The target is an SH3 domain-containing protein from Xanthomonadales, possibly a single domain of it: MKRAVVIAPHRAPDRPPVRVEPGDSVTLGERDSEWPQFVWTSLATGLGGWMPSVLFDREEGEATATQPCDTRELDADEGDTLLLHHELAGWWWAENMQGTSGWIPTRVLRILEDSQSEET

The starting binder is a nanobody, numbered sequentially along its chain: QVKLQESGGGLVQPGESLTLSCAVSVRYLYQYDLGWYRQAPGKQREMVASINYAGSTKYLDSVKGRFTVSRDNTKNTVKLQMNSLKPEDTAIYYCNARLESRSSRDDYWGQGTQVTVSS

A model of the two together, with the target as the first chain:
């Protein structure tokens, strides 16, 4: 697990995030033009977000989630230390020191290099 | 609220240059993809140039080599340098911003600035 220092502020959009659970029905729209791993995913509520297309049982149209996903983004300020869990398409799912997790773009991070890694 | 304001349009002769500028009223411009679109009379609006959050650019084929898009994230501006202008470039030019986000695909547009290339 990697750590990073935030080198520029990030602010989540002024919109509610969306979350899916396995078995949830969604409508899949277009792929993101810059990050085609992401598909616009709409809920019956009308809310939507970009989610990895591999989480669904189809690539477009009406689909069912097979894995959980949350679109929440992590607010961060320059100098914050984050724990980085996993990366997808230029974003990290990260955790701050208060235990809050969310997506943050790699471009606002300086990833701290581990001095040594060992497996047991 | 995101607001975009274009400037720098005008009347020029063929072969001359213009620089369009767009002021983008956001807290952090680096969270946005930016672009320039144009609409000539009787035609649909078309993408002319785009520059994403990482600085990668795309251009309409007919303007490649003549137009250059750039961004300044500290001044909150996006610019379009237009060289070797032709009468076919006559149009209203619009600035566009799209938030790079996992929960939004919001688009924002300026009101446009007229560029006229005459003989």
């Amino acid at each position: 697990m990697k750590r990073a220092v935030v080198i520029a502020p990030h602010r989540a959009p002024d919109r509610p995030p969306v979350r899916v659970e396995p078995g949830d029905s969604v409508t899949l729209g277009e792929r993101d033009s810059e990050w085609p791993q992401f598909v616009w995913t709409s809920l019956a509520t009308g809310l939507g977000g970009w989610m990895p297309s591999v989480l669904f049982d189809r690539e477009e149209g009406e689909a069912t989630a097979t894995q959980p996903c949350d679109t929440r983004e992590l607010d961060a300020d320059e100098g914050d230390t984050l724990l980085l869990h996993h990366e997808l398409a230029g974003w990290w799912w990260a955790e701050n020191m208060q235990g809050t997790s969310g997506w943050i773009p790699t471009r606002v991070l300086r990833i701290l290099e581990d001095s040594q890694s060992e497996e047991t | 609220q995101v607001k975009l304001q274009e400037s720098g349009g005008g009347l020029v002769q063929p072969g001359e240059s213009l620089t369009l500028s767009c002021a983008v009223s956001v807290r952090y411009l680096y969270q946005y993809d930016l672009g320039w679109y144009r609409q000539a009379p009787g035609k649909q609006r078309e993408m002319v140039a785009s520059i994403n959050y990482a600085g990668s650019t795309k251009y309409l084929d007919s303007v490649k080599g003549r137009f250059t898009v750039s961004r300044d994230n500290t001044k909150n501006t996006v610019k379009l340098q237009m060289n070797s202008l032709k009468p076919e470039d006559t149009a209203i030019y619009y600035c566009n911003a799209r938030l790079e986000s996992r929960s939004s695909r919001d688009d924002y547009w300026g009101q446009g600035t007229q560029v006229t290339v005459s003989s």

The site on the target combines aromatic residues (Trp35, Phe38, Trp40, Trp50, Trp91, Trp103), acidic ones (Asp32, Glu34, Glu73), Arg107 and a proline-rich loop running from Ala8 to Pro17. The binder meets it with all three CDR loops. Every structure and outcome described here comes from computation, and none is measured. Each trial swaps binder residues in the incumbent, the best design so far; the contact partners named belong to the target.

The first trial puts phenylalanine in place of Glu100, a CDR3 residue that only grazes the target's Trp35, Trp91 and Arg107. With this swap, the binder is predicted to bind worse. The ring settles against Trp91, Pro105 and Arg107, but the binder's Ser101 loses its packing on Pro13, suggesting that the added bulk disturbs the loop.

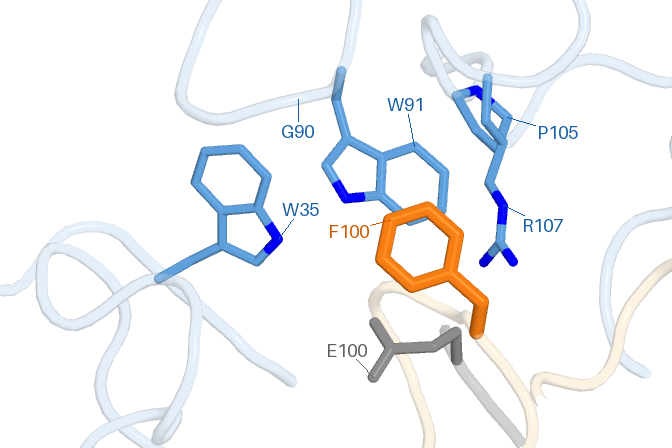
Phenylalanine in place of Glu100 near Trp91, Pro105 and Arg107, with the old side chain gray, the new orange and target residues blue. Each close-up shows one of several predicted models, with close polar atoms joined by dashes; some don't hold up in repeat predictions, and the text doesn't count them.

Next comes tryptophan in place of Tyr30 in CDR1, which rests on Ala8, hydrogen-bonds to the backbone of Pro9 and bonds through its own backbone to Arg107. Predicted affinity worsens greatly. No reliable pose emerges; the larger ring may fit poorly where the tyrosine makes its bond.

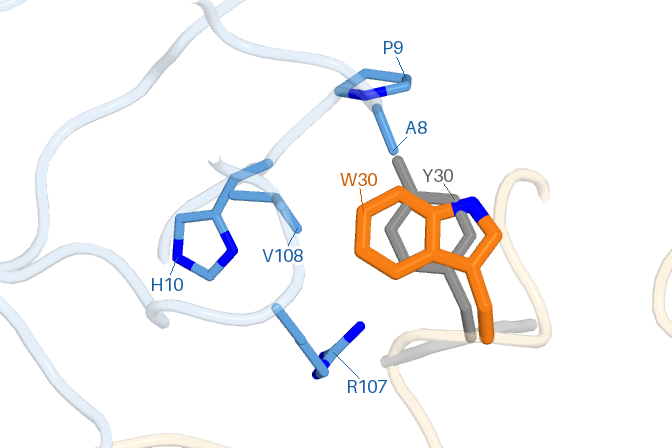
Tryptophan in place of Tyr30, with the target's Ala8, Pro9 and Arg107.

Threonine is tried in place of Arg102. This CDR3 arginine lies against Phe38, Thr71, Glu73, Trp91 and Trp103, while its backbone hydrogen-bonds to Trp50 and Glu73. The variant is expected to lose much of its affinity. Its placement is uncertain, and a short, branched side chain probably cannot fill this largely aromatic pocket.

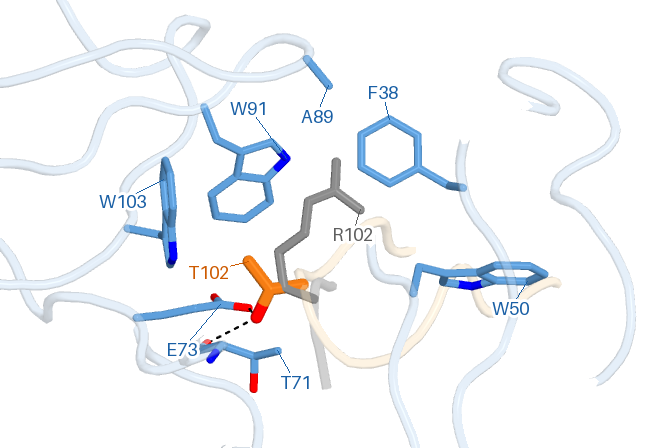
Threonine in place of Arg102, with the target's Phe38, Trp91 and Trp103.

One trial combines threonine in place of Tyr53, leucine in place of Glu100 and aspartate in place of Arg105. Tyr53, in CDR2, contacts Trp35 and Arg107; Glu100 has only its glancing contacts; Arg105, in CDR3, lies on Trp40 and Trp50. If all three are made, modelled binding is far worse. There is no dependable pose, and no one swap can be blamed.

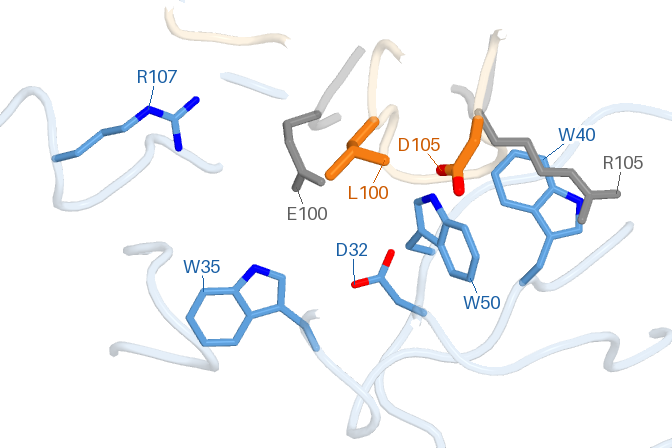
Leucine at 100 and aspartate at 105, overlaid on the incumbent's pose near the target's Trp35, Trp40 and Trp50.

Phenylalanine in place of Arg105 alters the contact with Trp40 and Trp50 alone. Computed affinity falls steeply, and the complex is left unresolved. Tryptophan faces attract cations, so the arginine may offer something a neutral ring cannot.

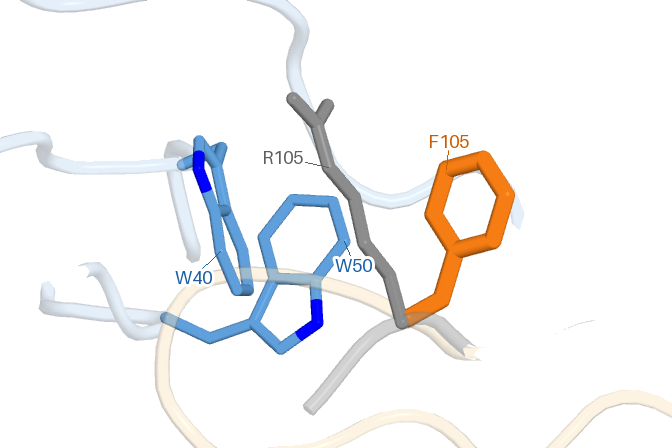
Phenylalanine in place of Arg105, overlaid on the incumbent's pose beside the target's Trp40 and Trp50.

Another trial places leucine in place of Tyr28, aspartate in place of Ser101 and glutamate in place of the pocket residue Arg102. Tyr28, in CDR1, leans on Pro9 and Arg11, and Ser101 touches Pro13 and hydrogen-bonds to Glu73. This variant is predicted to lose affinity heavily and has no settled pose. Two new carboxylates near Glu73 could be repelled, though the swaps cannot be separated.

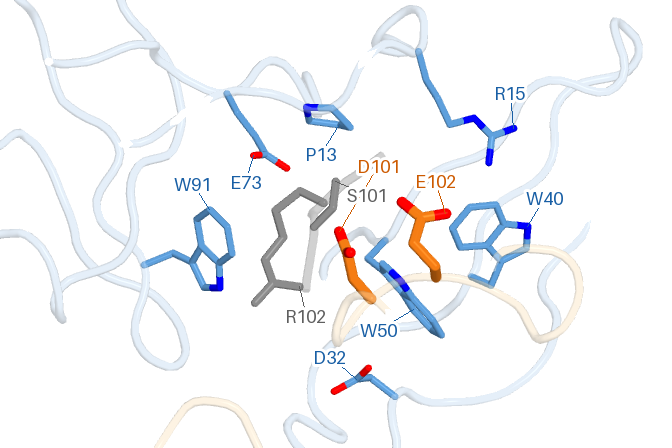
Aspartate at 101 and glutamate at 102, overlaid on the incumbent's pose near the target's Pro13, Glu73 and Trp91.

Lysine in place of Asn52, tryptophan in place of Tyr53 and tyrosine in place of Ser103 follow together. Asn52, in CDR2, hydrogen-bonds to Glu34, Tyr53 covers Trp35 and Arg107, and Ser103 brushes the proline-rich loop, Gly48, Gly49 and Thr71, among others. With these swaps, the binder is expected to bind far worse. No convincing pose is found; every side chain grows, so crowding is plausible.

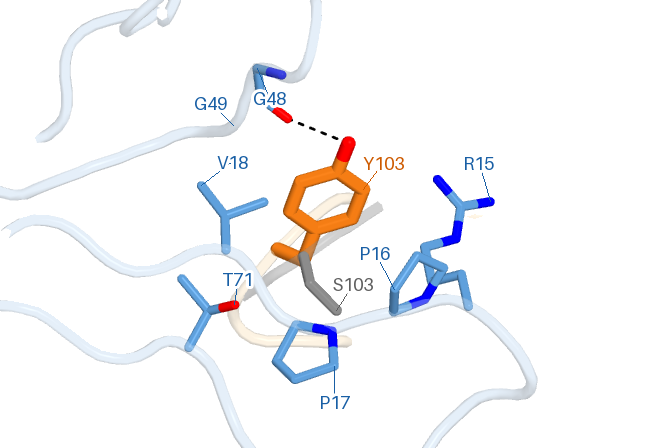
Tyrosine in place of Ser103, with the target's Pro16, Pro17, Gly48 and Gly49.

Glutamine in place of Arg102 returns to the pocket of Phe38, Trp91 and Trp103. Predicted affinity drops sharply, again without a trustworthy pose. Glutamine reaches further than threonine, but its polar amide may sit where the rings prefer hydrocarbon.

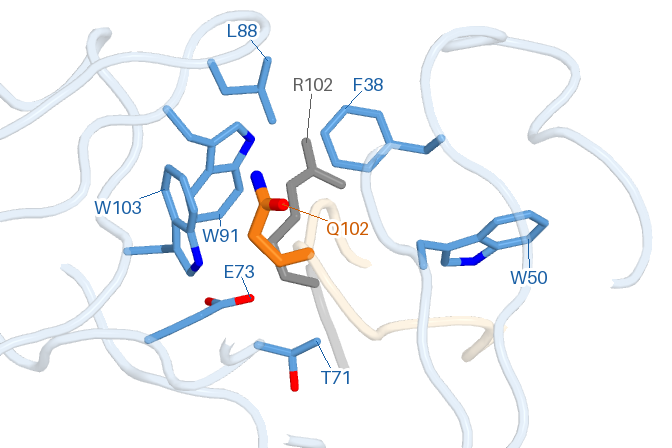
Glutamine in place of Arg102, with the target's Phe38, Trp91 and Trp103.

Glutamate in place of Tyr53 removes the ring touching Trp35 and Arg107. The variant is computed to keep about the affinity of the incumbent, which stays. The glutamate still packs against Arg107, and the Trp35 contact appears dispensable.

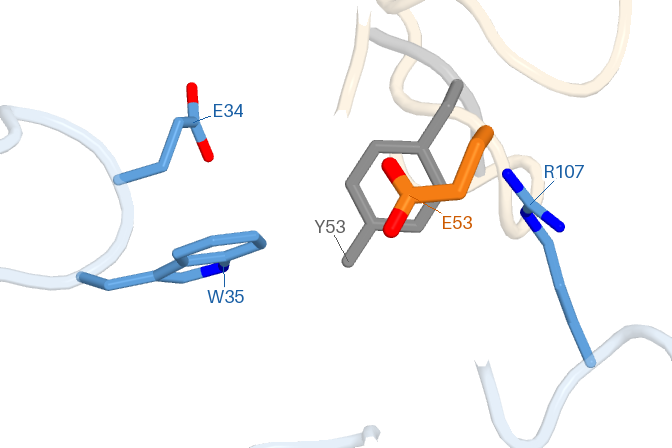
Glutamate in place of Tyr53, with the target's Trp35 and Arg107.

Asparagine in place of Asp106 neutralizes the CDR3 residue that forms a salt bridge with Arg15. If this swap is made, predicted binding is far worse, with no firm pose. Since the shape hardly changes, the charge is probably what matters.

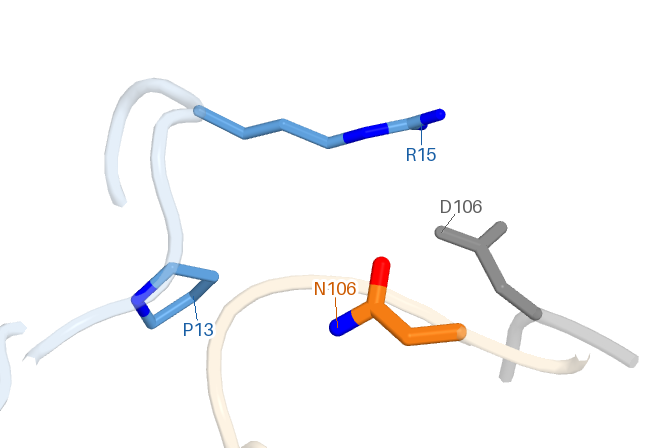
Asparagine in place of Asp106, with the target's Pro13 and Arg15.

Serine in place of Glu100 shortens the side chain skimming Trp35, Trp91 and Arg107. Modelled affinity worsens. The serine just reaches Trp91, while the binder's Arg98 gains a salt bridge with Asp32 and its Arg27 no longer lies close to the like-charged Arg11. These seemingly helpful changes leave the loss unexplained.

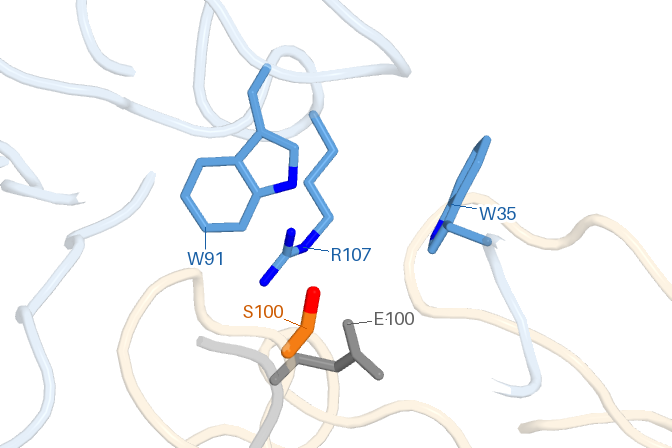
Serine in place of Glu100, with the target's Trp35, Trp91 and Arg107.

Arginine in place of Glu100 reverses the charge at the same lightly engaged position. This variant is predicted to gain affinity and becomes the incumbent. The arginine forms a salt bridge with Asp32 and lies against Trp35. As neither phenylalanine nor serine helps, the benefit likely comes from a long cation reaching the acidic loop, beyond simply removing the glutamate.

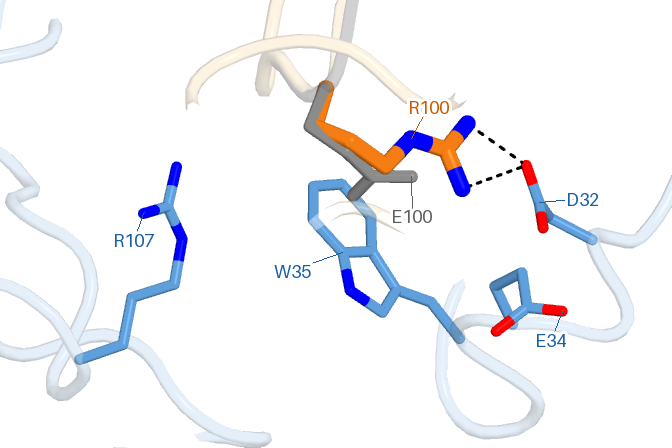
Arginine in place of Glu100, with the target's Asp32, Glu34 and Trp35.

Leucine is tried in place of Ser104, a CDR3 residue whose backbone hydrogen-bonds to Trp50. With it, the binder is expected to bind worse. The bond survives and the leucine adds packing on Pro13 and Arg15, so the contacts do not account for the decline.

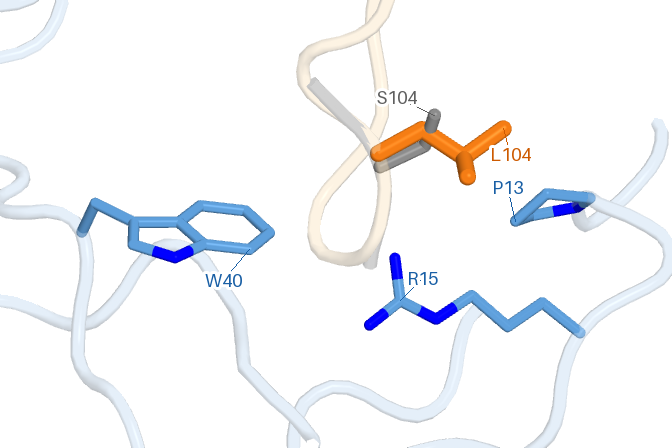
Leucine in place of Ser104, with the target's Pro13, Arg15 and Trp40.

Lysine in place of Arg102 again alters the residue in the aromatic pocket. Predicted affinity is roughly maintained, and the incumbent stands. Lysine keeps the same packing partners and both main-chain bonds, losing only an extra bond to the Trp50 backbone. A long hydrocarbon stem seems to matter more than the guanidinium group.

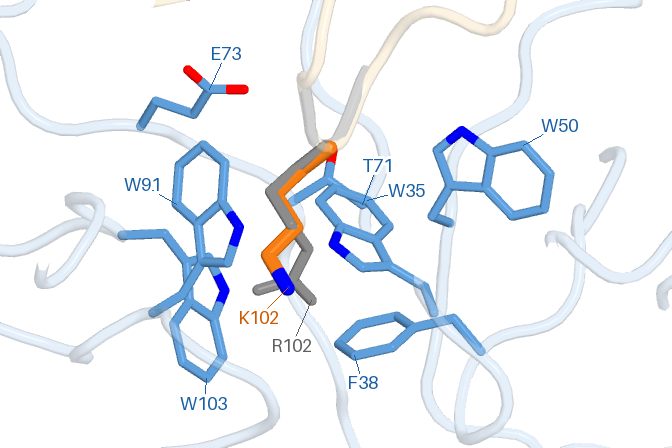
Lysine in place of Arg102, with the target's Phe38, Trp50, Trp91 and Trp103.

The next trial combines threonine in place of Tyr53, isoleucine in place of Leu99 and methionine in place of Arg102. In the incumbent these touch Arg107, Pro13 and the pocket, respectively. The variant is computed to gain affinity, and all three swaps are carried forward. Thr53 scarcely meets Arg107, Ile99 stays on Pro13, and Met102 retains the pocket packing and main-chain bonds while adding Trp35. The binder's Ser103 gains a hydrogen bond to the Thr71 backbone, and Ser104 reaches Pro13. Methionine's flexible, nonpolar chain plausibly suits the rings, but its share of the gain is not isolated.

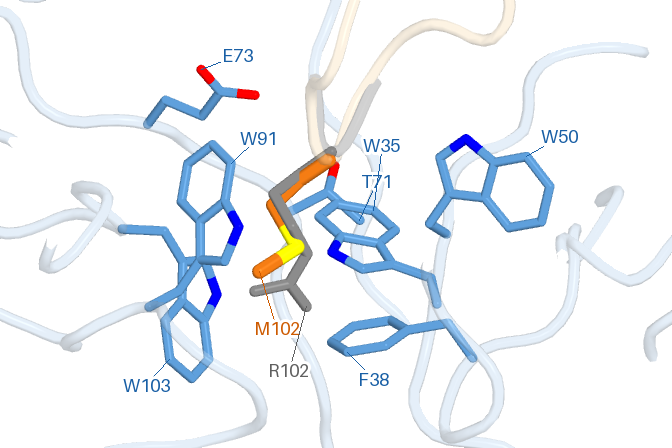
Methionine in place of Arg102, with the target's Trp35, Phe38, Trp91 and Trp103.

Glutamate is put in place of Tyr30, which now packs against Ala8, Pro9 and Val108 and bonds to the Pro9 backbone. If this swap is made, modelled binding is far worse. The glutamate keeps only packing on Pro9, and the pose shifts. The binder's Asn52 and Lys58 release Glu34, its Arg98 moves from Asp32 to Glu34, and new contacts form at Met102 and Ser103. Taken with the tryptophan result, this suggests that tyrosine's particular size and hydrogen bonding hold the binder in register.

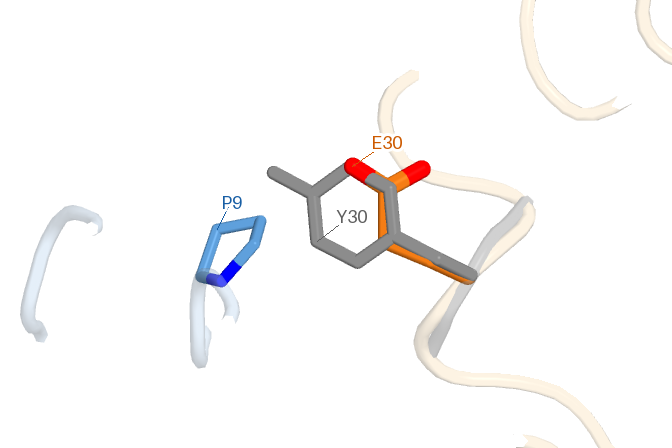
Glutamate in place of Tyr30 beside the target's Pro9, with the incumbent overlaid on the variant's pose.

Glutamine in place of the binder's Asp107 changes a CDR3 residue with no lasting target contact. Predicted affinity improves, and this variant becomes the incumbent. The glutamine has no stable partner either, although Ser104 now packs against Arg15. The effect is presumably indirect, through loop shape or overall charge.

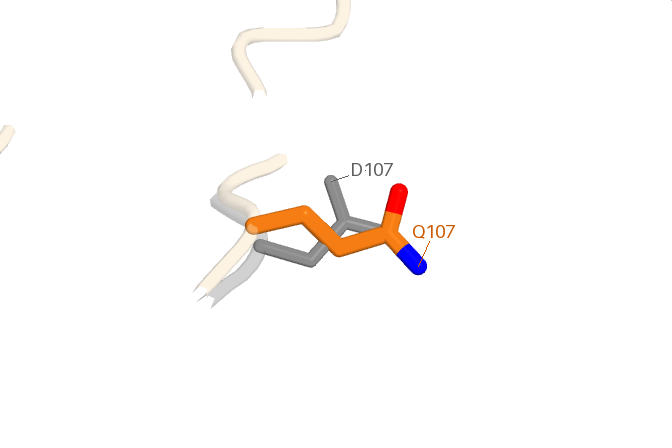
Glutamine in place of the binder's Asp107, with no target residue near enough to draw.

Three starting residues then return: glutamate in place of Arg100, arginine in place of Met102 and aspartate in place of Gln107. Arg100 pairs with Asp32, Met102 fills the pocket, and Gln107 has no steady partner. The variant is expected to lose a great deal of affinity. Glu100 gives up Asp32 for a salt bridge to the target's Arg107 and packing on Trp91, Arg102 keeps the pocket contacts, and Asp107 remains free. The binder's Thr53 gains a bond to Arg107, its Asp33 leaves the vicinity of Glu34, and Ser104 loses Arg15. The loss agrees with the earlier gains at 100 and 107 but cannot be apportioned.

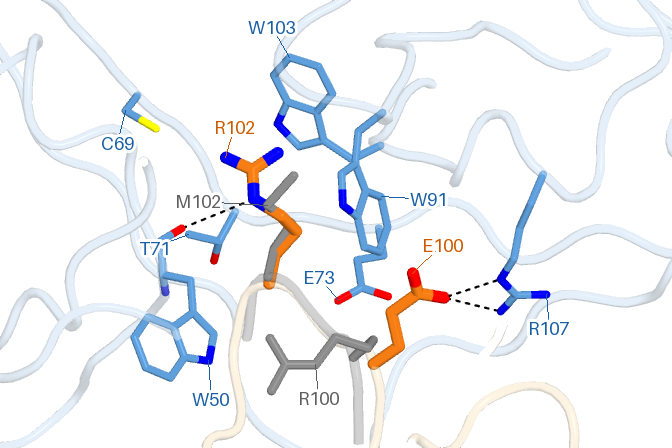
Glutamate at 100 and arginine at 102, with the target's Glu73, Trp91, Trp103 and Arg107.

Threonine is tried in place of Asp33, a CDR1 residue lying close to the like-charged Glu34. With this swap, predicted binding is worse. The threonine hydrogen-bonds to Glu34 and the binder's Arg100 also pairs with that glutamate, but Lys58 loses its salt bridge to it and Ser104 parts from Arg15. Relieving an apparent repulsion may cost more in the surrounding network than it returns.

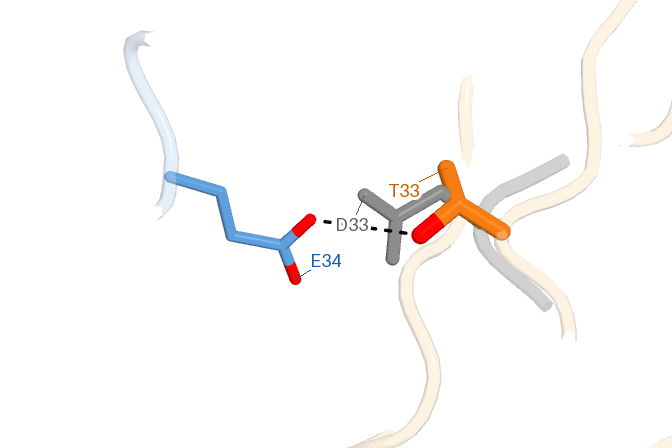
Threonine in place of Asp33, with the target's Glu34.

The best design overall carries Thr53, Ile99, Arg100, Met102 and Gln107. Its modelled interface is confident, and it is predicted to bind far better than the starting nanobody: QVKLQESGGGLVQPGESLTLSCAVSVRYLYQYDLGWYRQAPGKQREMVASINTAGSTKYLDSVKGRFTVSRDNTKNTVKLQMNSLKPEDTAIYYCNARIRSMSSRDQYWGQGTQVTVSS

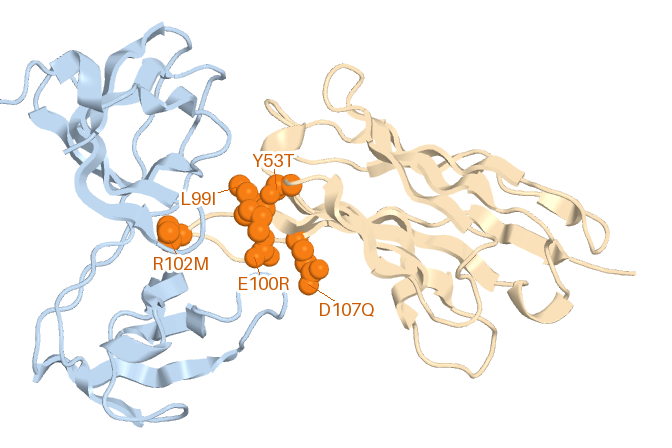
The final complex, with the target pale blue, the binder pale orange and side chains differing from the start as orange spheres.

Against this target, the predictions favor an interface carried mainly by CDR3. Binder position 102 wants a long side chain with a nonpolar stem for the aromatic pocket: methionine, arginine or lysine, and not threonine or glutamine. Arginine is preferred at 100, facing the target's Asp32, and at 105, where the final model has it on Trp40 and Trp50 and paired with the target's Glu30. Aspartate is favored at 106 for its bridge to Arg15, whereas glutamine does better than aspartate at 107. Outside CDR3, tyrosine at 30 appears to anchor the binder on Pro9, while position 53 can do without a ring. The predictions argue against adding hydrophobic bulk at 100 or 104 merely to gain contacts, and against disturbing Asp33, whose replacement rearranges the charges around the target's Glu34.